# Reshaping a minibinder against an ADF-H domain protein

The starting design is an 83-residue minibinder that rests its first two helices against an ADF-H domain-containing protein from Autobranchia.

Target sequence: MAQNVQVCEVPQEVVDKLKKFRFRKEKNIAAIMLKVEKKTMKIIIEEEFDDCTIDELQAELPASQPRYLVISYVRHHDDGRVSYPLCFVFSSPVGCHPEQQMMYAGSVLCLIQTLGLTKTFDIRNPEEFDEEWLLQQLGKV

Starting binder: SKKRRRIRRLYVVIARIQSKARRGEASEKELARAERLRRLLAKKILKLLGKEDPEKAKEVARRLMEAKSLEEVVEILRELLSQ

Here is the predicted structure of the unmutated complex.
Amino acid sequence: MAQNVQVCEVPQEVVDKLKKFRFRKEKNIAAIMLKVEKKTMKIIIEEEFDDCTIDELQAELPASQPRYLVISYVRHHDDGRVSYPLCFVFSSPVGCHPEQQMMYAGSVLCLIQTLGLTKTFDIRNPEEFDEEWLLQQLGKV
Amino acid sequence: SKKRRRIRRLYVVIARIQSKARRGEASEKELARAERLRRLLAKKILKLLGKEDPEKAKEVARRLMEAKSLEEVVEILRELLSQ
């Protein structure tokens, strides 16, 4: 590696979990919160939310630590269609320890590519993460 | 416990909004969010505590749903989390 920051490993357990999560049959909002475990330099599943709201997910985001959030959202389109987009949110709050910011930022592209995620978004403040914001982001894609 | 940590995180958000409301600084959007979180917490408390203490979980959920103010919601949760 040409830099001091290591790219964190995405364990097969996380890959397998996301594969099952992508094809879940439940018609509600669900999410997986991922964090970097510094001792092992691995991305781990911190918590799973099998039935939640965007308001709940916002409250779960740390104010001063980075996190990755994978959301199976329920989107109602104007034509009556319902879709279940798999959304990725990288929360990198202002004021995080620089080492944590670098570890998460250095790993995010590898993570997105490994998990096959396409609807990817960034936030710098957990308070900006709400349902209105998410719908606006999804409307751009 | 992880169950109490989840309840505590929602409590912190509601308490912050209540503090802003007391100062006249809470927006309509923030007040609406506090109301949605109150209903969510009532549901979550039933799910999280119902196995260990079903009567306590039902009572706290009822109090949360019947609360008349954000101050009352904060008091209910503070009491729960202090136990």

All structures and binding changes here come from computation, with nothing measured in the lab.

From helix 1, binder R5 and R6 form salt bridges with target E47. R6 also lies against target F49, R9 pairs with target E60, and V13 touches target A59. From helix 2, binder R33 and R36 pair with target D55, while L37 and L40 rest on target D55 and E56. Binder K44 reaches target E56 and the D51 backbone, K47 meets target D50, and K29 meets target D130 and E132.

Each round makes one or more swaps in the binder and compares the result with the reference, the best design so far.

## Round 1: R6→E

Is there any binding benefit from R6→E?

Prediction: None. It is a liability.

In helix 1, R6 lies against target F49 and pairs with target E47. Glutamate puts a negative charge beside that acid, probably turning attraction into repulsion, and the variant has no reliable docked position. R6 stays.

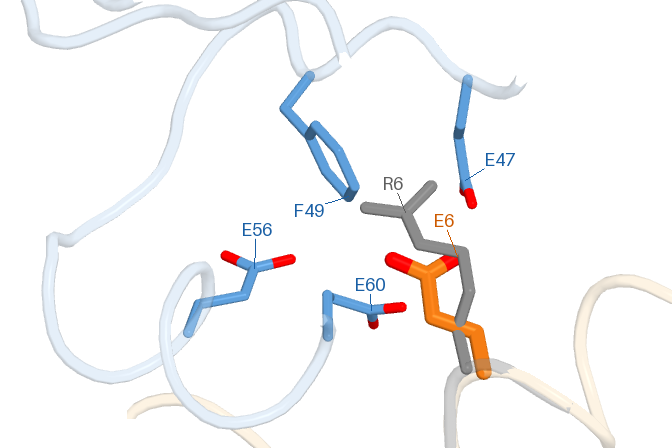
R6→E overlaid on the earlier pose near target E47, F49, E56 and E60, with the old side chain gray, the new one orange and target residues blue. In every panel, a dashed line is a polar contact in that particular model; the text follows the consensus of the predictions, so the two can differ.

## Round 2: K29→M + L40→F

Does K29→M + L40→F strengthen binding to the target?

Prediction: No, binding gets weaker.

Both sites are in helix 2. Methionine cannot keep K29's salt bridges to target D130 and E132, and phenylalanine brings a rigid ring where L40 meets target E56. The pose becomes uncertain, and either swap could be responsible. Neither is kept.

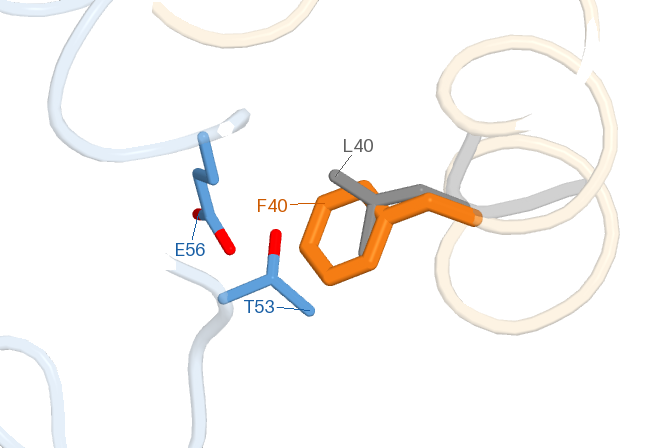
L40→F overlaid on the earlier pose, beside target T53 and E56.

## Round 3: R16→Q

Does R16→Q hurt or help binding?

Prediction: Neither.

R16, in helix 1, only grazes target E127, and glutamine finds no lasting partner. A charge this loosely engaged seems to contribute little. The reference is still the starting design.

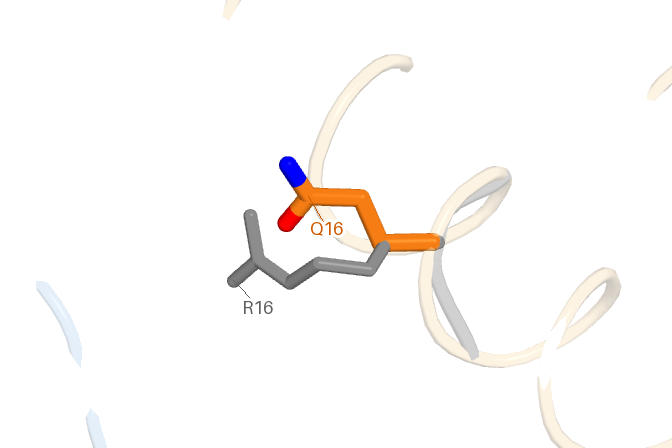
R16→Q with the old binder overlaid on the new pose and no target residue near enough to draw.

## Round 4: K44→R

Plainly, does K44→R help or harm binding?

Prediction: It helps.

K44 in helix 2 hydrogen-bonds to the target D51 backbone and pairs with target E56. Arginine keeps both interactions and adds a salt bridge to the D51 side chain. Its broad, charged tip is probably better at spanning neighboring acids. This design becomes the reference.

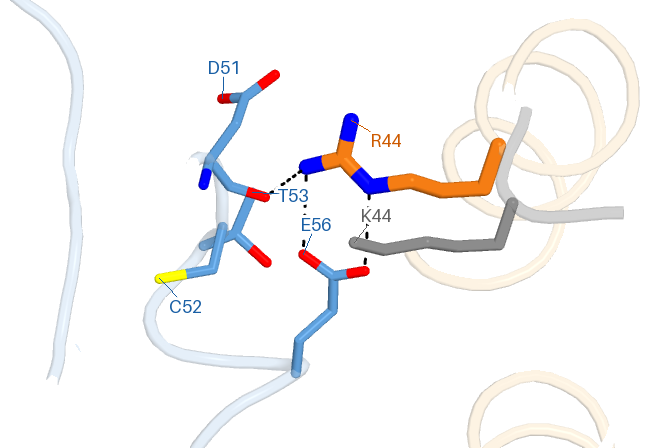
K44→R beside target D51, C52, T53 and E56.

## Round 5: R6→Y + R44→E

Does binding gain anything from R6→Y + R44→E?

Prediction: Nothing. The pair is a large liability.

Tyrosine cannot form R6's salt bridge with target E47, and glutamate at 44 reverses the charge facing target D51 and E56. The model cannot place this variant with confidence. Both losses plausibly matter, though their shares are unknown, and both arginines stay.

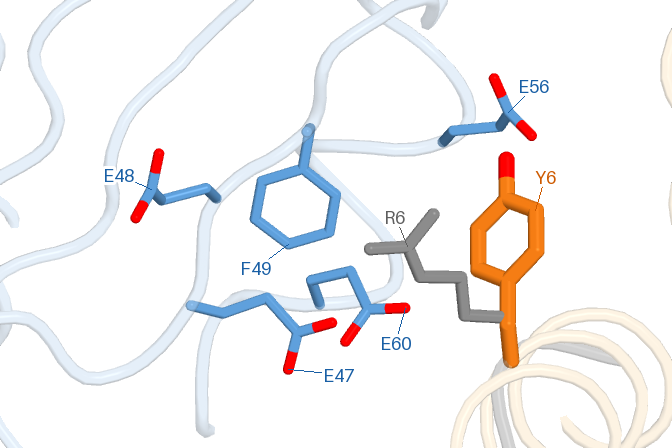
R6→Y overlaid on the earlier pose, near target E47, E48, F49, E56 and E60.

## Round 6: L10→W

Does L10→W strengthen the binder's hold?

Prediction: No, the hold weakens.

In the reference, L10 of helix 1 rests against target E56. Tryptophan is also hydrophobic but much larger, and may not fit there. No clear docking emerges, so leucine is retained.

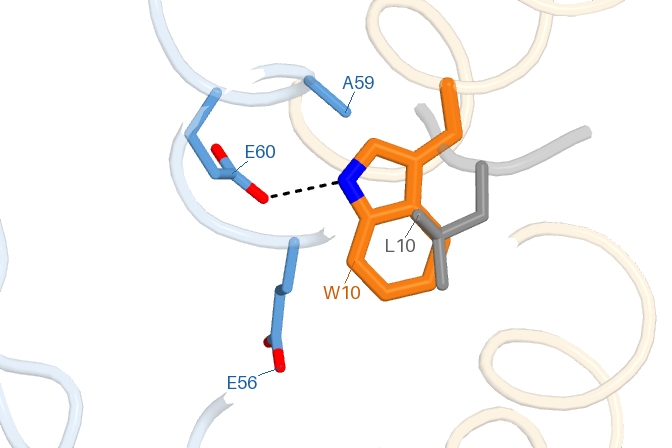
L10→W near target E56, A59 and E60.

## Round 7: K2→R + L10→V

Does K2→R + L10→V hurt or help?

Prediction: It hurts binding.

K2, at the start of helix 1, just brushes target E47, and arginine preserves its charge. Valine shortens the side chain that meets target E56 and is less suited to a helix than leucine. That makes it a plausible culprit, but the swaps are not separated and the pose is unsettled. Both are dropped.

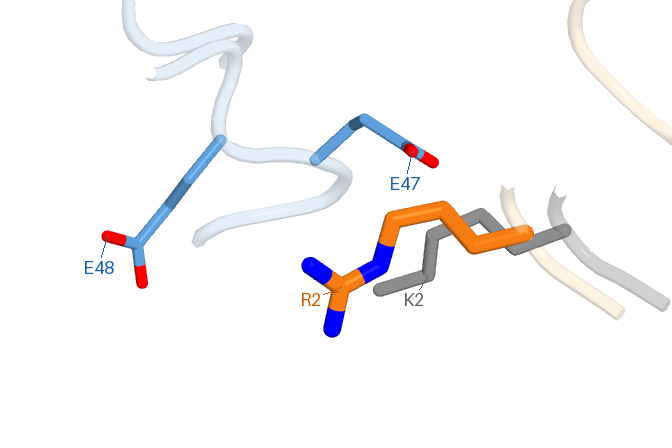
K2→R beside target E47 and E48.

## Round 8: L10→Q

Is L10→Q a help or a harm to binding?

Prediction: A severe harm.

Glutamine is close to leucine in size but polar, and the variant has no dependable pose. Larger, smaller and polar replacements all appear in weaker designs, which suggests that leucine's shape and hydrophobicity both count. It may support the binder's own helices as well as touching target E56. L10 stays.

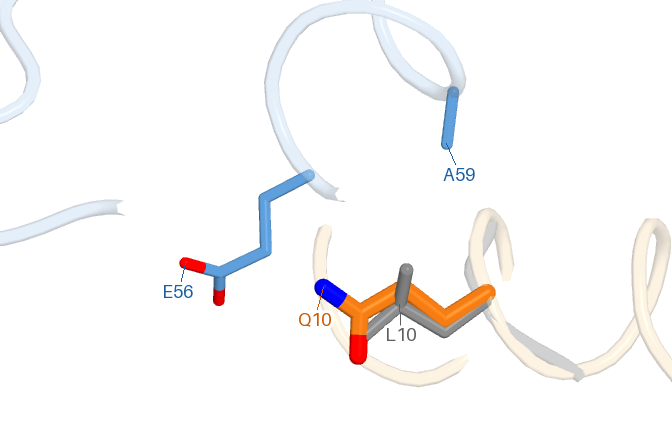
L10→Q overlaid on the earlier pose, near target E56 and A59.

## Round 9: R36→V

Any binding benefit from R36→V?

Prediction: None. It weakens binding.

R36 extends from helix 2 to form a salt bridge with target D55. Valine has neither the reach nor the charge, which likely explains the decline, and its docking is uncertain. The reference is unchanged.

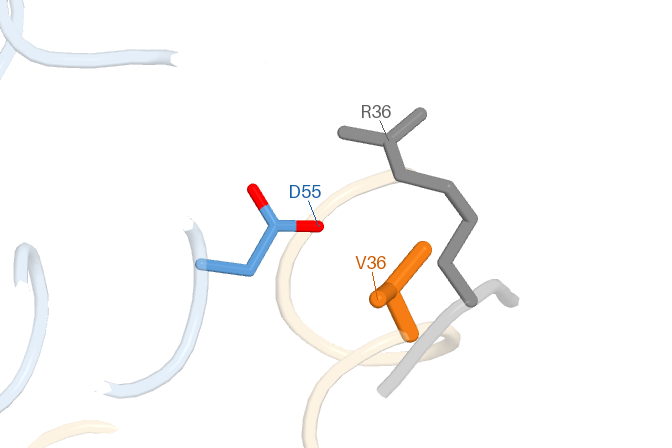
R36→V beside target D55.

## Round 10: R16→E + R33→Y

Does R16→E + R33→Y strengthen binding?

Prediction: Yes, by a large margin.

Position 16 has no stable target contact before or after. In helix 2, tyrosine gives up R33's salt bridge with target D55 and its hydrogen bond to target Q58. It keeps the bond to the D55 backbone, adds one to the target A59 backbone, and lies against D55 and Q58.

Helix 1 changes partners too. Binder R6 leaves target E47 and E48 for E56 and the D51 backbone, while binder R9 trades its salt bridge with target E60 for a hydrogen bond to the A59 backbone. A ring that both packs and hydrogen-bonds may seat the binder better, but Y33 is never tested without E16, so the gain belongs to the pair. Both enter the reference.

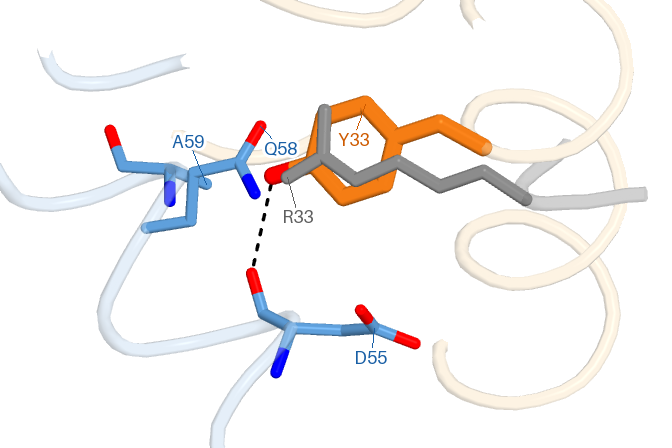
R33→Y beside target D55, Q58 and A59.

## Round 11: V13→K

Does V13→K hurt or help the interaction?

Prediction: It hurts badly.

V13 in helix 1 makes a compact, nonpolar contact with target A59. A lysine might seem welcome on so acidic a target, but the immediate neighbor here is a methyl group. The long, charged chain probably fits poorly, and no convincing pose is found. Valine stays.

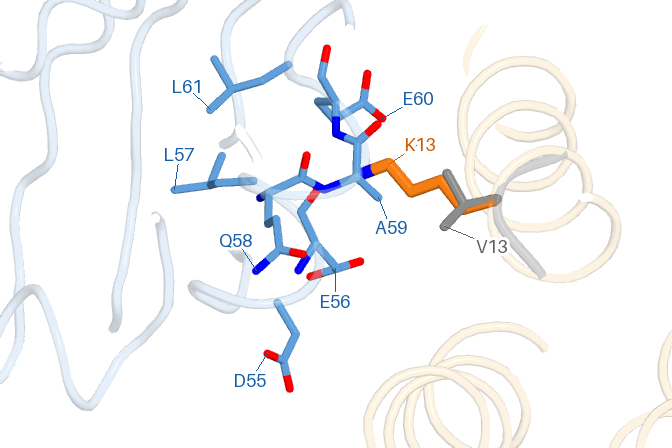
V13→K overlaid on the earlier pose, along target D55 to L61, including A59.

## Round 12: K2→Q + E30→Q

Put simply, does K2→Q + E30→Q help or harm binding?

Prediction: It helps.

Neither original residue holds a steady target contact. Q2 now rests on target E47 and hydrogen-bonds to it and to the E48 backbone. Q30, in helix 2, hydrogen-bonds to target E127, as an amide can where a second acid would tend to repel. Binder R36 also gains packing against target D55, while R44 loses its packing against target E56. Either glutamine could carry the benefit, and both join the reference.

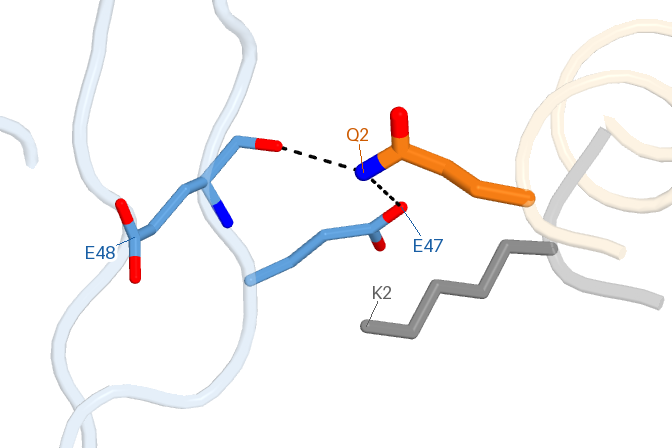
K2→Q beside target E47 and E48.

## Round 13: R6→Y + K47→Y

Is there a binding benefit from R6→Y + K47→Y?

Prediction: None. Binding suffers greatly.

R6 now touches target F49, bonds to the D51 backbone and pairs with E56. Binder K47, in helix 2, pairs with target D51. The tyrosines remove both positive charges from this acidic patch, a likely reason for the drop, though neither is tested alone. The binder's placement becomes unclear, and both are set aside.

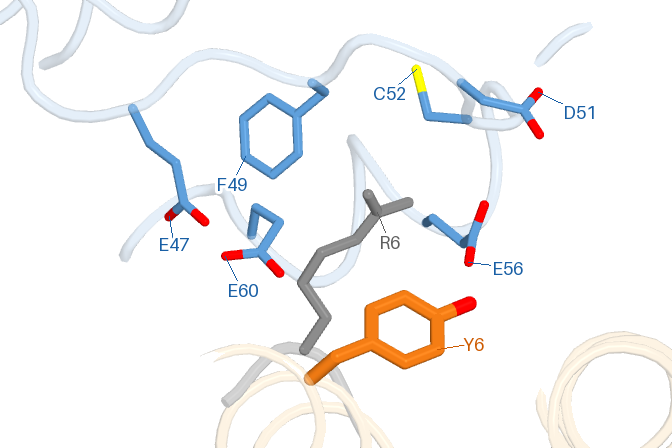
R6→Y overlaid on the earlier pose, near target E47, F49, D51, E56 and E60.

## Round 14: R5→W + R44→Q

Does R5→W + R44→Q make binding stronger?

Prediction: No, it becomes far weaker.

R5 in helix 1 links target E47 and E60, and R44 links target D51 and E56. Neither tryptophan nor glutamine can form a salt bridge, so each helix presumably loses an anchor. With no trustworthy pose, the cost cannot be traced further. The reference stands.

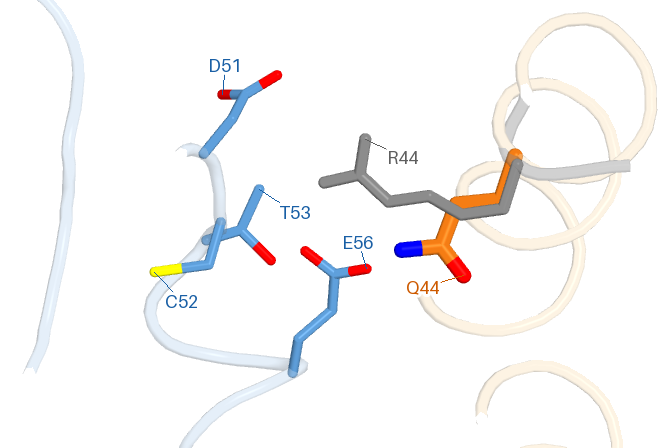
R44→Q overlaid on the earlier pose, beside target D51, C52, T53 and E56.

## Round 15: L40→G

Does L40→G hurt or help binding?

Prediction: It helps.

L40 lies against target T53 and E56, whereas glycine makes no lasting contact. Its neighbors gain, though: binder L37 now packs against target E56, and R44 against D51 and E56. Meanwhile binder L10 loses touch with target E56, and K29 loses its salt bridge to target D130.

Glycine usually destabilizes a helix, but removing bulk here may let helix 2 settle closer. That would fit the decline with phenylalanine in round 2, although that swap had a partner. G40 joins the reference.

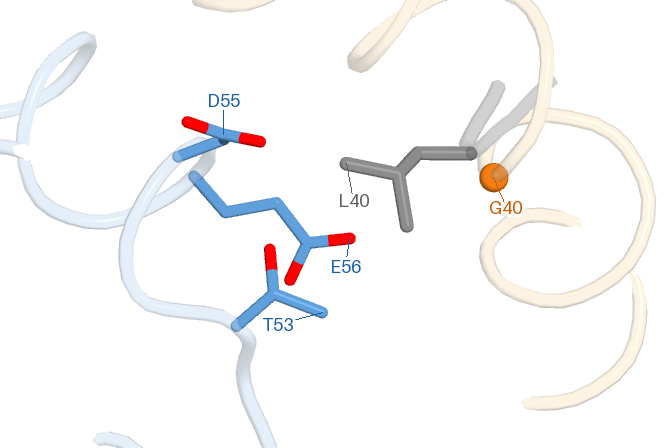
L40→G beside target T53, D55 and E56.

## Round 16: V13→F

In plain terms, does V13→F help or harm binding?

Prediction: It does great harm.

Phenylalanine keeps the contact point opposite target A59 nonpolar, yet the docking is no longer dependable. Taken with the lysine result, this suggests that space is tight and a larger side chain is unwelcome, charged or not. V13 stays.

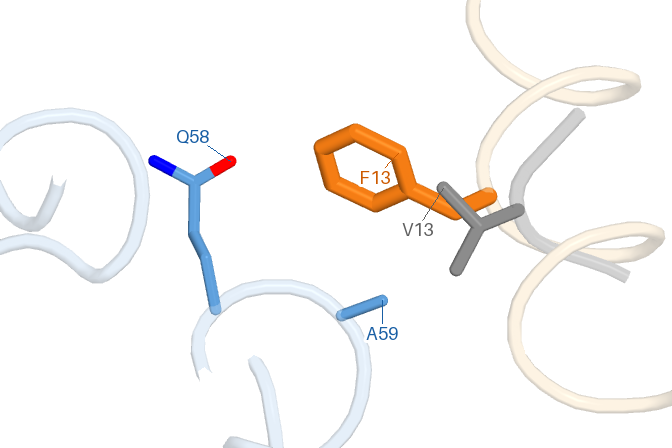
V13→F beside target Q58 and A59.

## Round 17: R6→K

Does binding benefit from R6→K?

Prediction: No. It is a major liability.

Lysine preserves the charge, but the variant finds no secure pose. Arginine's longer reach and flat tip probably let it touch target F49, bond to the D51 backbone and pair with E56 all at once. Charge alone appears insufficient, and R6 is kept.

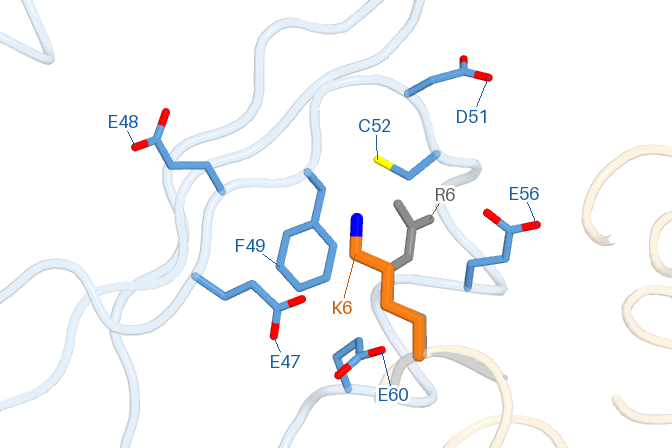
R6→K overlaid on the earlier pose, near target E47, F49, D51, E56 and E60.

## Round 18: R6→H

Does R6→H tighten binding?

Prediction: No, binding falls sharply.

Histidine is flat and can hydrogen-bond, but it is short and mostly uncharged at neutral pH. It likely cannot span target F49, D51 and E56, and the pose is again in doubt. The reference keeps its arginine.

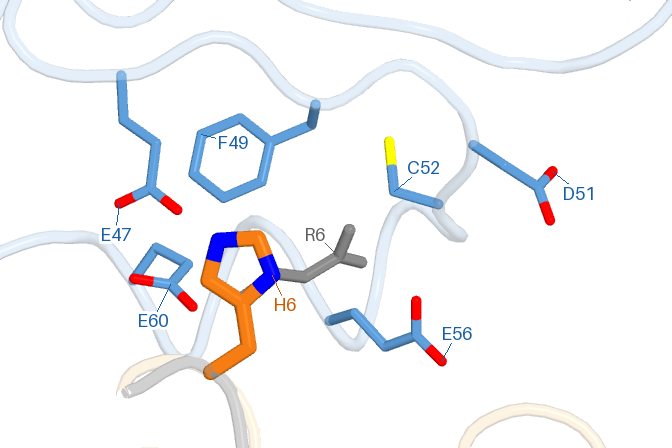
R6→H overlaid on the earlier pose, near target E47, F49, D51, E56 and E60.

## Round 19: R5→I + R36→D

Does R5→I + R36→D hurt or help binding?

Prediction: It hurts a great deal.

Isoleucine cannot keep R5's salt bridges to target E47 and E60. Aspartate replaces R36's pairing with target D55 with a like charge. No firm pose results. Round 9 already suggests that losing R36 is costly, but the share due to R5 is unknown. Neither swap is kept.

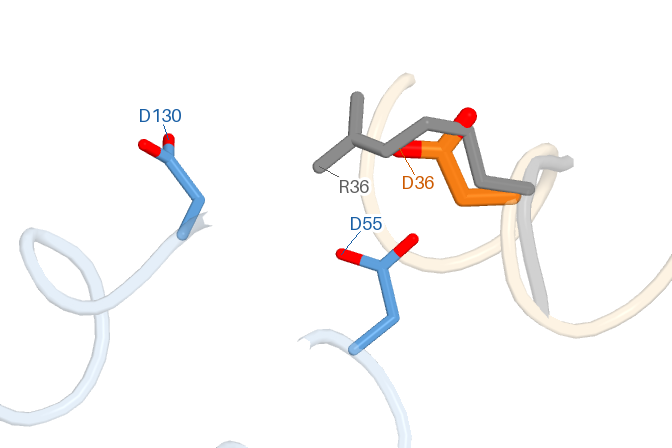
R36→D overlaid on the earlier pose, near target D55 and D130.

## The resulting design

The best design overall comes from round 15 and carries K2→Q + R16→E + E30→Q + R33→Y + L40→G + K44→R. It is predicted to bind far better than the start, with a confidently modelled interface.

Final binder: SQKRRRIRRLYVVIAEIQSKARRGEASEKQLAYAERLRRGLAKRILKLLGKEDPEKAKEVARRLMEAKSLEEVVEILRELLSQ

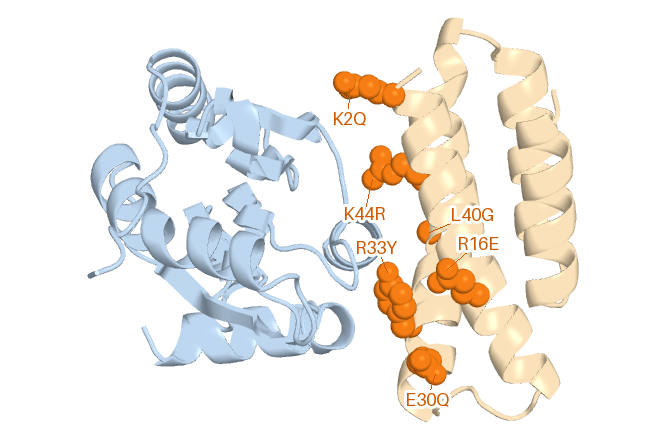
The whole final complex, with the target pale blue, the binder pale orange and side chains that differ from the start as orange spheres.

## What does this target want from a binder?

The predictions favor well-placed positive charges against the target's acidic face. Binder R6 and R44 both engage target D51 and E56, and at each position arginine outperforms lysine. Binder R36 is favored opposite target D55. R5, facing target E47 and E60, and K47, facing target D51, also look worth keeping, though they are only changed in pairs.

Between these charges, the predictions favor a close fit: compact V13 against target A59, leucine at 10, and glycine at 40, with L37 resting on target D55 and E56. They also favor Y33 along target D55, Q58 and A59, and glutamines at 2 and 30 near target E47 and E127, with the caution that each arrives alongside another swap.

The changes to avoid, on these predictions, are removing or reversing the charges in the central salt bridges, replacing R6 even conservatively, enlarging position 13, and making position 10 bulky or polar.